# Fitting an antibody to a helix and its neighboring loops

This site asks a binder to cover nonpolar side chains while satisfying the polar groups scattered among them. It lies on the sugar fermentation stimulation protein C-terminal domain-containing protein from Cyanophyceae, and the binder is an antibody Fv. Nothing here is measured: structures and effects on binding are all computed.

Target: MAYGTNKRSRIDLLLTPSAQNPDQRPIYLEVKNTTWTDGSTALFPDTVTERGQKHLIELMGVLPDARAVLVPCLSRPDVTAFAPGDSADPRYGELFRQATNSGVEVLPCCFSFSADAVHWQGTRLVHLD

Starting Fv: VH: EVQLLESGGGVVQPGGSLRLSCAASGFDFDLYIMNWVRQAPGRGLEWVSAILPIGGRTYYADSVKGRFTISRDNSKNTLYLQMNSLRAEDTAVYYCAKLFTLLDQPFQSNVNAYWGQGTLVTVSS VL: DIVMTQSPLSLPVTPGEPASISCRSSQSLYYINGKNLLDWYLQKPGQSPQLLIYLASNRASGVPDRFSGSGSGTDFTLKISRVEAEDVGVYYCMQWLQSPYTFGQGTRLEIK

Predicted structure:
């Protein structure tokens, strides 16, 4: 039995907002590694991903009672944007756009890696074209 | 044709238990939030509980928290409500419903909600 | 909990005339997607509820255009431009911005 087939929650993290934040809803957060680039745009997925599709459904399902955040992890500092990999998984692309229109927040986070450390490099844009 | 068919209602004493079932057909059950809504005789609608299609997250009205448990079996297209520690004020028709939510993204003219016919639960001594 | 208050609770109407039902919430129902998370249902005599209006102003599939919804924030209105005999029943507003999701008390529409 694969681990993913027997779990009800696919959301990676549950966060509590700071006391100063006017939006005090809990935050459900899903992290994704990006798998390929096209020019300066990082993409996910690079193949059909039923698991990724279900994660988007789960993220939308906690709305509006909670916040839902997708964090694409970018490991190349020369990447300027993230987009869904529409050519690899058109259904994921449709669900991604549904998710953003429904209020799922997408926050592409860039990191660089050295032998001893992970370095925060800021956020990047989301392209939906 | 969409159908939601509730079953499992009946007469029970206070403190007793019942389990309601709802068989769903005609739509992709495993993509949608499912709900129980009840209506006491001669009264208005009261939302009872909801369950997400994936991840097992559940929501309850305060009046039923700790006593009722919503669940679903997506392989059988079936929604359940386990009702324990029943009280007279739980007497109602219980509806299984797919309500409009953000998962119902309307790119088509087919936006709707679906309700079953209801099953009567009577809690009396 | 968000309290939903409907008025009137009883609405006798002459056929062919307009009807208007008010729904007020104890908190704004405005969501970050620019929509108000407020729906309207009709429960006809002996039937289960049916969706009329979603997101304050959009008609559900198969709902006649004599039904319209309007309002934002805390004040919402359902209008029927010309009441027909089949419009008899109890009308409910419902908010789903925040669990527990809550209904108004209902407005019973009857033909005079």
């Amino acid at each position: 039995m694969a681990y993913g087939t027997n779990k009800r929650s696919r959301i990676d993290l549950l966060l509590t907002p700071s006391a100063q934040n006017p939006d005090q809803r809990p935050i459900y957060l899903e992290v994704k590694n990006t798998t390929w680039t096209d020019g300066s745009t990082a993409l996910f997925p690079d193949t059909v991903t039923e698991r990724g599709q279900k994660h988007l459904i789960e993220l939308m399902g906690v709305l509006p009672d909670a916040r839902a955040v997708l964090v694409p992890c970018l490991s190349r500092p020369d990447v300027t944007a993230f987009a869904p990999g529409d050519s690899a998984d058109p259904r994921y692309g449709e669900l991604f756009r549904q998710a953003t229109n429904s209020g799922v927040e997408v926050l592409p986070c860039c990191f660089s890696f050295s032998a001893d450390a992970v370095h925060w490099q800021g956020t990047r844009l989301v392209h939906l074209d | 044709e969409v159908q939601l068919l509730e079953s499992g209602g009946g007469v029970v004493q206070p403190g007793g238990s019942l389990r309601l079932s709802c068989a769903a057909s005609g739509f992709d059950f495993d993509l949608y939030i499912m709900n129980w809504v009840r209506q006491a005789p001669g009264r208005g609608l009261e939302w009872v509980s909801a369950i997400l299609p994936i991840g097992g997250r559940t929501y309850y009205a305060d009046s039923v928290k700790g006593r009722f448990t919503i669940s679903r079996d997506n392989s059988k297209n079936t929604l359940y409500l386990q009702m324990n520690s029943l009280r007279a004020e739980d007497t109602a028709v219980y509806y299984c419903a797919k309500l409009f939510t953000l998962l119902d993204q309307p790119f088509q003219s087919n936006v709707n909600a679906y309700w079953g016919q209801g099953t009567l639960v009577t809690v009396s001594s | 909990d968000i309290v939903m208050t409907q008025s009137p609770l009883s609405l006798p109407v002459t056929p062919g005339e307009p009807a208007s039902i008010s729904c007020r919430s104890s908190q704004s129902l405005y969501y970050i997607n620019g929509k108000n998370l407020l729906d309207w249902y009709l429960q006809k005599p002996g039937q289960s509820p049916q969706l009329l209006i979603y997101l304050a102003s959009n008609r559900a599939s198969g709902v006649p255009d004599r039904f319209s919804g309007s309002g934002s924030g805390t004040d919402f209105t359902l209008k029927i431009s010309r009441v027909e005999a089949e419009d008899v029943g109890v009308y409910y507003c419902m908010q789903w911005l925040q669990s527990p999701y809550t209904f108004g008390q209902g407005t019973r529409l009857e033909i005079k």

Numbering is sequential along each chain, not by an antibody scheme. A target helix carrying Ile57, Met60 and Gly61 leads into a loop with Leu63, Pro64 and Asp65. Target Tyr28 lies on a strand, and Gln98, Asn101 and Ser102 on another helix. Each design is compared with the template, the best design so far, initially the starting Fv.

## 1. Heavy position 52

Changing heavy leucine 52 to tryptophan, in CDR-H2, is predicted to diminish binding sharply. The leucine rests against target Gly61, where the lack of a side chain allows a close approach to the helix. The variant has no reliable pose, perhaps because an indole is too bulky here.

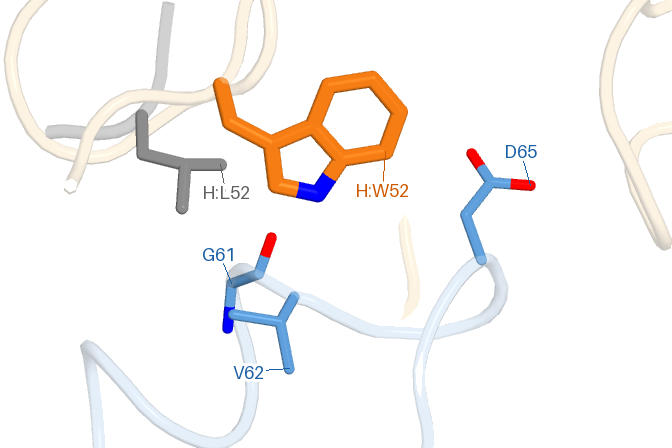
Heavy leucine 52 to tryptophan near target Gly61, Val62 and Asp65, with the old side chain gray, the new one orange and target residues blue. Only one of the repeated predictions is pictured each time, with dashes for its possible hydrogen bonds; the text counts only contacts that most of the models share.

## 2. Heavy position 102

Heavy leucine 102 to tyrosine, in CDR-H3, greatly diminishes predicted binding. The leucine fits against target Leu63 and Ser102, whereas the tyrosine design cannot be placed with confidence. A longer, rigid ring probably suits this spot poorly.

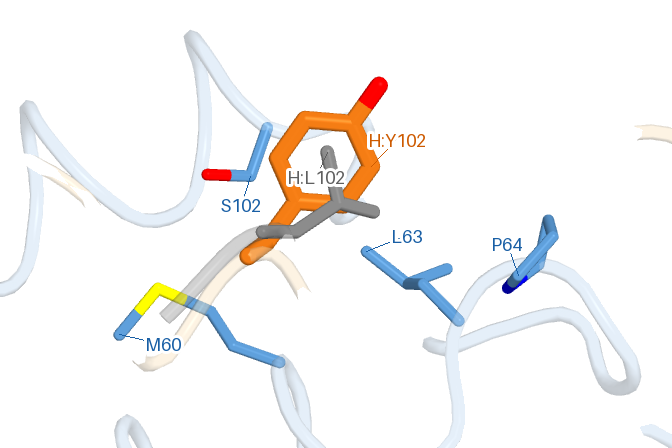
Heavy leucine 102 to tyrosine beside target Met60, Leu63, Pro64 and Ser102.

## 3. Heavy positions 31, 54, 57 and 103

Heavy leucine 31 to proline, isoleucine 54 to valine, arginine 57 to lysine and leucine 103 to proline are together predicted to diminish binding severely. In the template, heavy Ile54 meets target Lys54 and Ile57, and heavy Arg57 hydrogen-bonds to target Tyr28. Heavy Leu103 covers target Met60, and its backbone bonds to target Gln98. No dependable pose remains. Prolines may distort the loops, but no change is isolated.

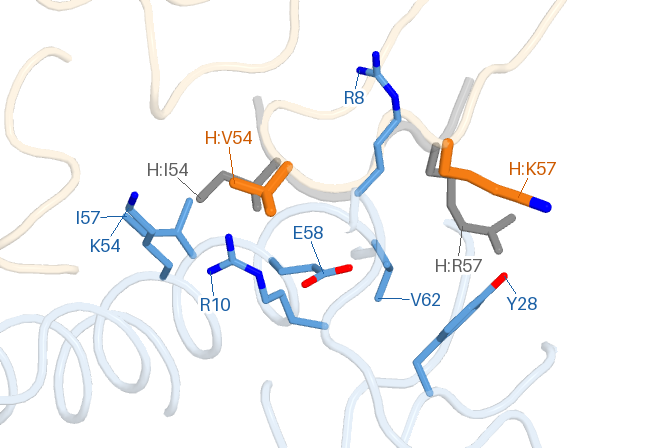
Heavy isoleucine 54 to valine and arginine 57 to lysine, overlaid on the template pose near target Tyr28, Lys54 and Ile57.

## 4. Heavy positions 53, 105 and 107, light position 32

This design changes heavy proline 53 to threonine, glutamine 105 to leucine and phenylalanine 107 to valine, plus light isoleucine 32 to leucine. Predicted binding is about unchanged, so the template stays.

Heavy Leu105 loses the glutamine's hydrogen bond to target Ser102 but makes a backbone bond to target Gln98, and light Leu32 settles against target Gly103. As the pose shifts, heavy Leu52 and Ile54 leave the helix for target Tyr28. Gains and losses seem to cancel.

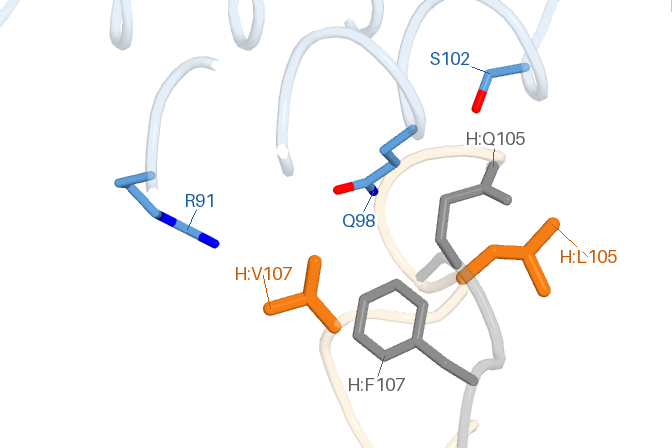
Heavy glutamine 105 to leucine and phenylalanine 107 to valine near target Arg91, Gln98 and Ser102.

## 5. Heavy position 31

Heavy leucine 31 to serine, in CDR-H1, is predicted to diminish binding greatly. The leucine only grazes target Ile57 and Arg91, yet the variant has no trustworthy pose. Such faint contacts do not explain the loss.

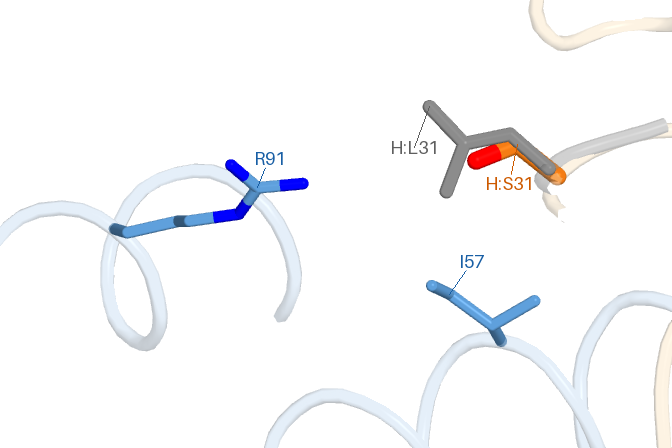
Heavy leucine 31 to serine, overlaid on the template pose beside target Ile57 and Arg91.

## 6. Heavy positions 59 and 102, light positions 31 and 99

With heavy tyrosine 59 to leucine, heavy leucine 102 to arginine, light tyrosine 31 to glutamate and light serine 99 to valine, predicted binding diminishes steeply. In the template, heavy Tyr59 lies against target Asp65, and light Ser99 hydrogen-bonds to it. Valine lacks the serine hydroxyl, and the new charges replace packing on target Leu63 and Pro64. Any of these could explain why no clear pose emerges.

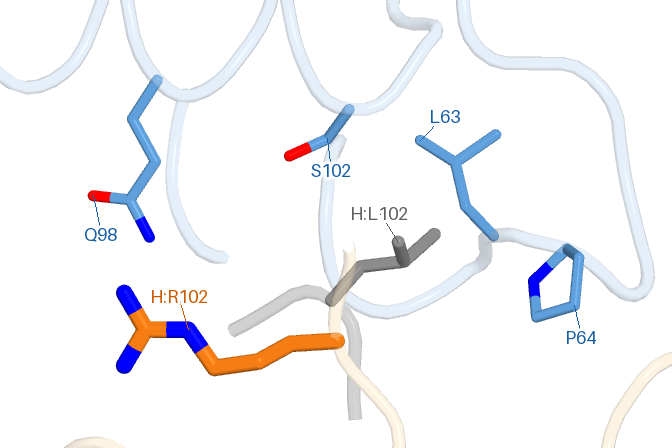
Heavy leucine 102 to arginine, overlaid on the template pose near target Leu63, Pro64, Gln98 and Ser102.

## 7. Light positions 37 and 101

Light leucine 37 to valine with light tyrosine 101 to leucine is predicted to diminish binding. Light Leu37, in CDR-L1, touches target Pro64, and light Tyr101, in CDR-L3, hydrogen-bonds to target Asp65. Valine has less reach and leucine has no hydroxyl, so either could be responsible. The new pose is uncertain.

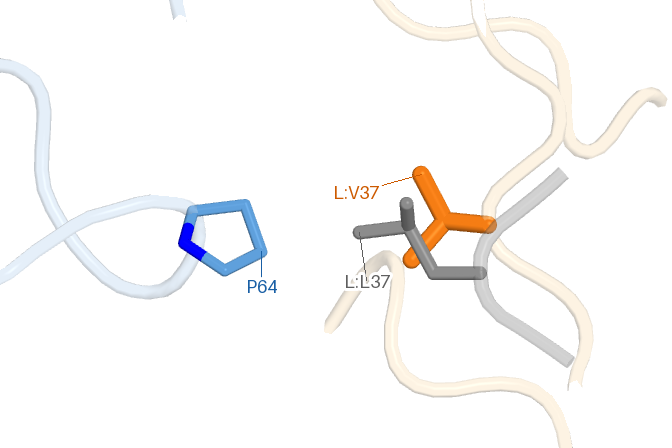
Light leucine 37 to valine beside target Pro64.

## 8. Heavy position 31

Changing heavy leucine 31 to glutamine strongly diminishes computed binding. Glancing contacts with target Ile57 and Arg91 give way to an unresolved pose. Since serine also fares badly, leucine's nonpolar bulk may matter, possibly by shaping CDR-H1.

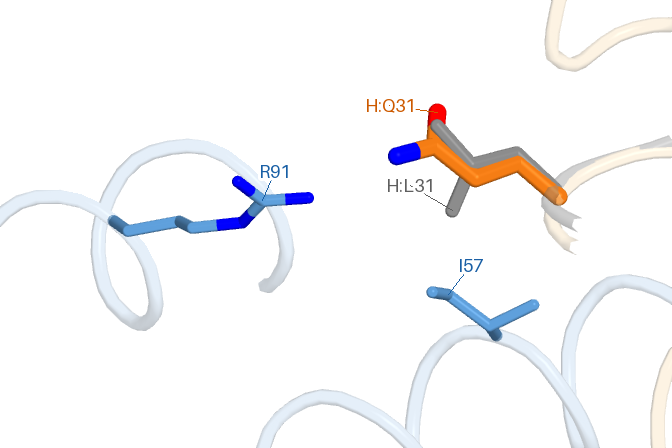
Heavy leucine 31 to glutamine, overlaid on the template pose beside target Ile57 and Arg91.

## 9. Light position 32

Light isoleucine 32 to alanine, in CDR-L1, leaves predicted binding essentially level and is not kept. The isoleucine merely brushes target Gly103, and alanine makes no lasting contact, so there seems little to lose.

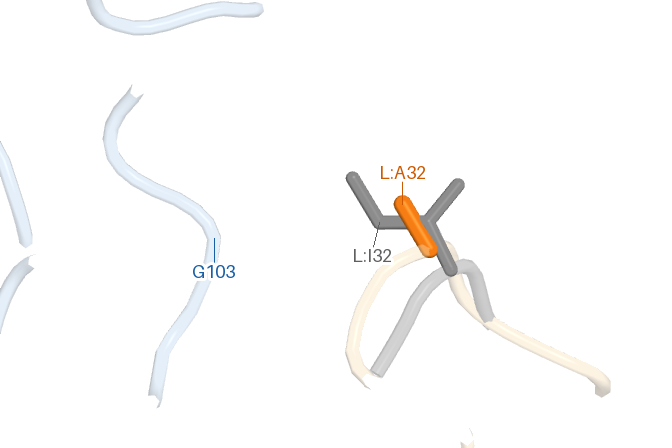
Light isoleucine 32 to alanine beside target Gly103.

## 10. Light position 31

Light tyrosine 31 to isoleucine is predicted to diminish binding markedly. This CDR-L1 tyrosine lies against target Pro64 and hydrogen-bonds to the backbone of target Ser102. Aromatic rings pair well with proline, and isoleucine offers neither ring nor hydroxyl, which may be why it yields no reliable pose.

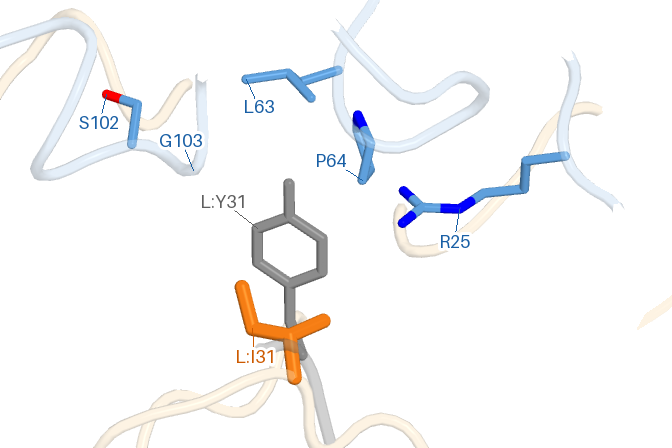
Light tyrosine 31 to isoleucine, overlaid on the template pose near target Leu63, Pro64 and Ser102.

## 11. Heavy positions 33 and 56

Heavy isoleucine 33 to leucine with heavy glycine 56 to glutamine is predicted to boost binding, and this design becomes the template. Heavy residue 33, in CDR-H1, trades a faint contact with target Gly61 for one with Asp65, while heavy Gln56 finds no steady partner.

The pose shifts, however. Heavy Leu31 now packs against target Ile57, heavy Leu52 moves to target Tyr28, and heavy Pro53 takes over target Gly61. Heavy Ile54 releases target Lys54 and Ile57. This repacking may explain the gain, though neither change can be credited alone.

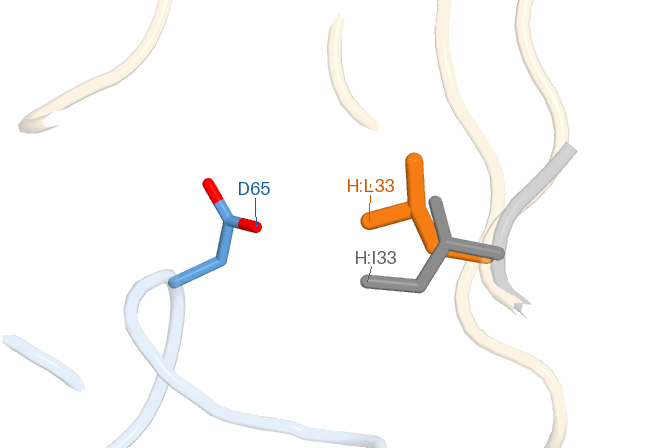
Heavy isoleucine 33 to leucine beside target Asp65, with the old binder overlaid on the new pose.

## 12. Light position 101

Light tyrosine 101 to arginine boosts predicted binding and is carried forward. The tyrosine's hydrogen bond and packing with target Asp65 become a salt bridge. Pairing the carboxylate with a positive charge apparently outweighs the lost contact between heavy Phe107 and target Gln98.

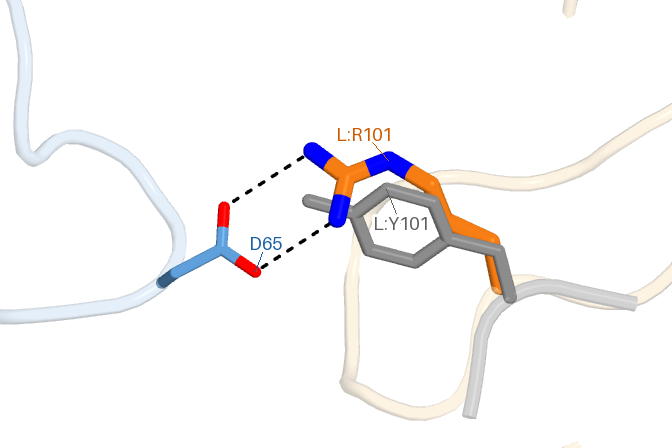
Light tyrosine 101 to arginine beside target Asp65.

## 13. Heavy positions 56, 105 and 108, light position 33

Heavy glutamine 56 to glycine, glutamine 105 to leucine and glutamine 108 to glutamate accompany light asparagine 33 to glutamine. The set is predicted to boost binding and becomes the template.

The longer light Gln33 packs against target Asn101, which asparagine only skims. Heavy Arg57 gains contact with target Leu14, and light Ile32 with target Ser102. Heavy residues 105 and 108 lose touch with target Gln98, while the restored heavy Gly56 still grazes target Tyr28. The added packing may account for the gain, but individual contributions are unknown.

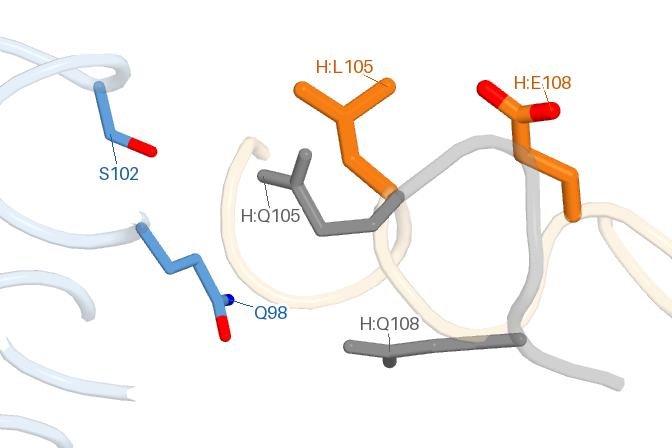
Heavy glutamine 105 to leucine and glutamine 108 to glutamate near target Gln98 and Ser102.

## 14. Heavy position 106, light position 32

After heavy proline 106 to leucine and light isoleucine 32 to threonine, predicted binding holds about steady, and the template stays. Heavy Leu106 keeps the proline's contact with target Gln98 and also reaches Met60 and Leu95. Light Thr32 sits more loosely on target Ser102, and heavy Pro53 leaves target Gly61, plausibly offsetting that extra packing.

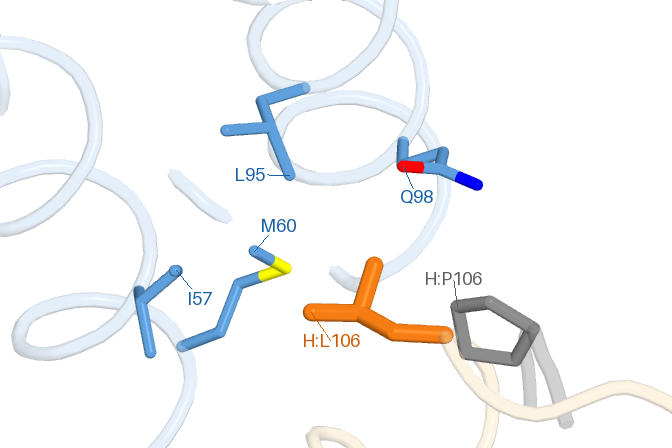
Heavy proline 106 to leucine among target Ile57, Met60, Leu95 and Gln98.

## 15. Heavy positions 55 and 103, light positions 35 and 101

Heavy glycine 55 to leucine, heavy leucine 103 to tyrosine, light lysine 35 to serine and light arginine 101 to leucine are predicted to diminish binding greatly. In a different pose, heavy Leu55 engages target Glu58 and Leu59, but heavy Tyr103 keeps target Ile57 without Met60. Light Lys35's hydrogen bond to the target Asn101 backbone disappears, as does the salt bridge to target Asp65. These losses probably dominate.

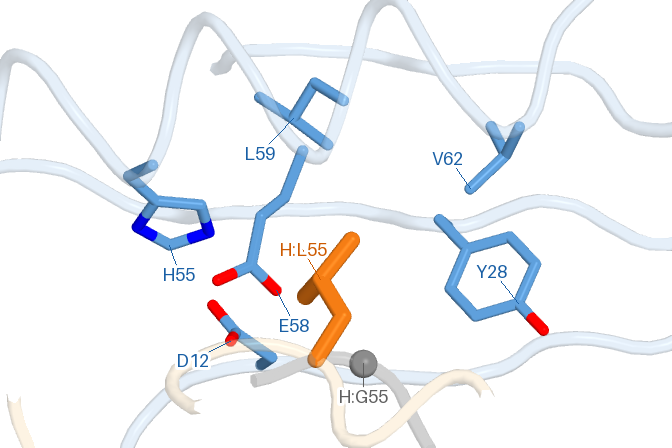
Heavy glycine 55 to leucine near target Tyr28, Glu58 and Leu59, with the old binder overlaid on the new pose.

## The resulting Fv

Design 13 is the best overall, with predicted binding far above the start. It carries heavy Leu33, Leu105 and Glu108, and light Gln33 and Arg101.

Final Fv: VH: EVQLLESGGGVVQPGGSLRLSCAASGFDFDLYLMNWVRQAPGRGLEWVSAILPIGGRTYYADSVKGRFTISRDNSKNTLYLQMNSLRAEDTAVYYCAKLFTLLDLPFESNVNAYWGQGTLVTVSS VL: DIVMTQSPLSLPVTPGEPASISCRSSQSLYYIQGKNLLDWYLQKPGQSPQLLIYLASNRASGVPDRFSGSGSGTDFTLKISRVEAEDVGVYYCMQWLQSPRTFGQGTRLEIK

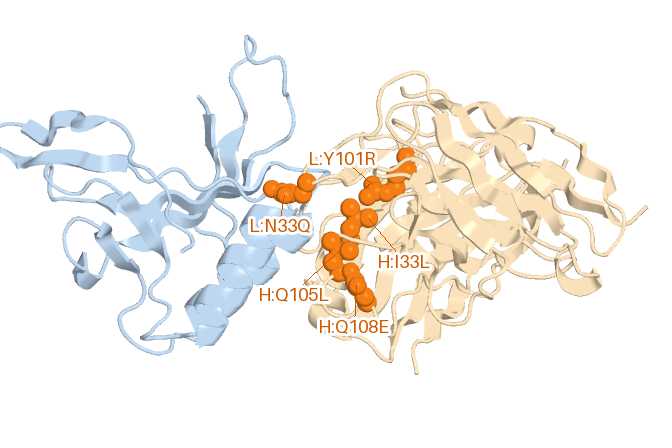
The final complex, with the target pale blue, the binder pale orange and side chains that differ from the start as orange spheres.

## What the target wants

The predictions favor arginine at light 101 opposite target Asp65, the only gain traced to a single change. Around target Pro64 they favor light Tyr31, with its ring and hydrogen bond, alongside light Leu37 and Trp96. Leucines at heavy 31, 52, 102 and 103 cover the nonpolar surface formed by target Tyr28, Ile57, Met60, Val62 and Leu63. In the final model, heavy Ile54 and Arg57 also cover target Tyr28, heavy Asp30 pairs with target Arg10, and light Gln33 and Lys35 engage target Asn101.

The predictions argue against large aromatics at heavy 52 and 102, polar replacements at heavy 31, and isoleucine at light 31. Removing the polar partners of target Asp65 also looks unfavorable, though that is seen only in combined changes. Light 32 appears to tolerate varied side chains.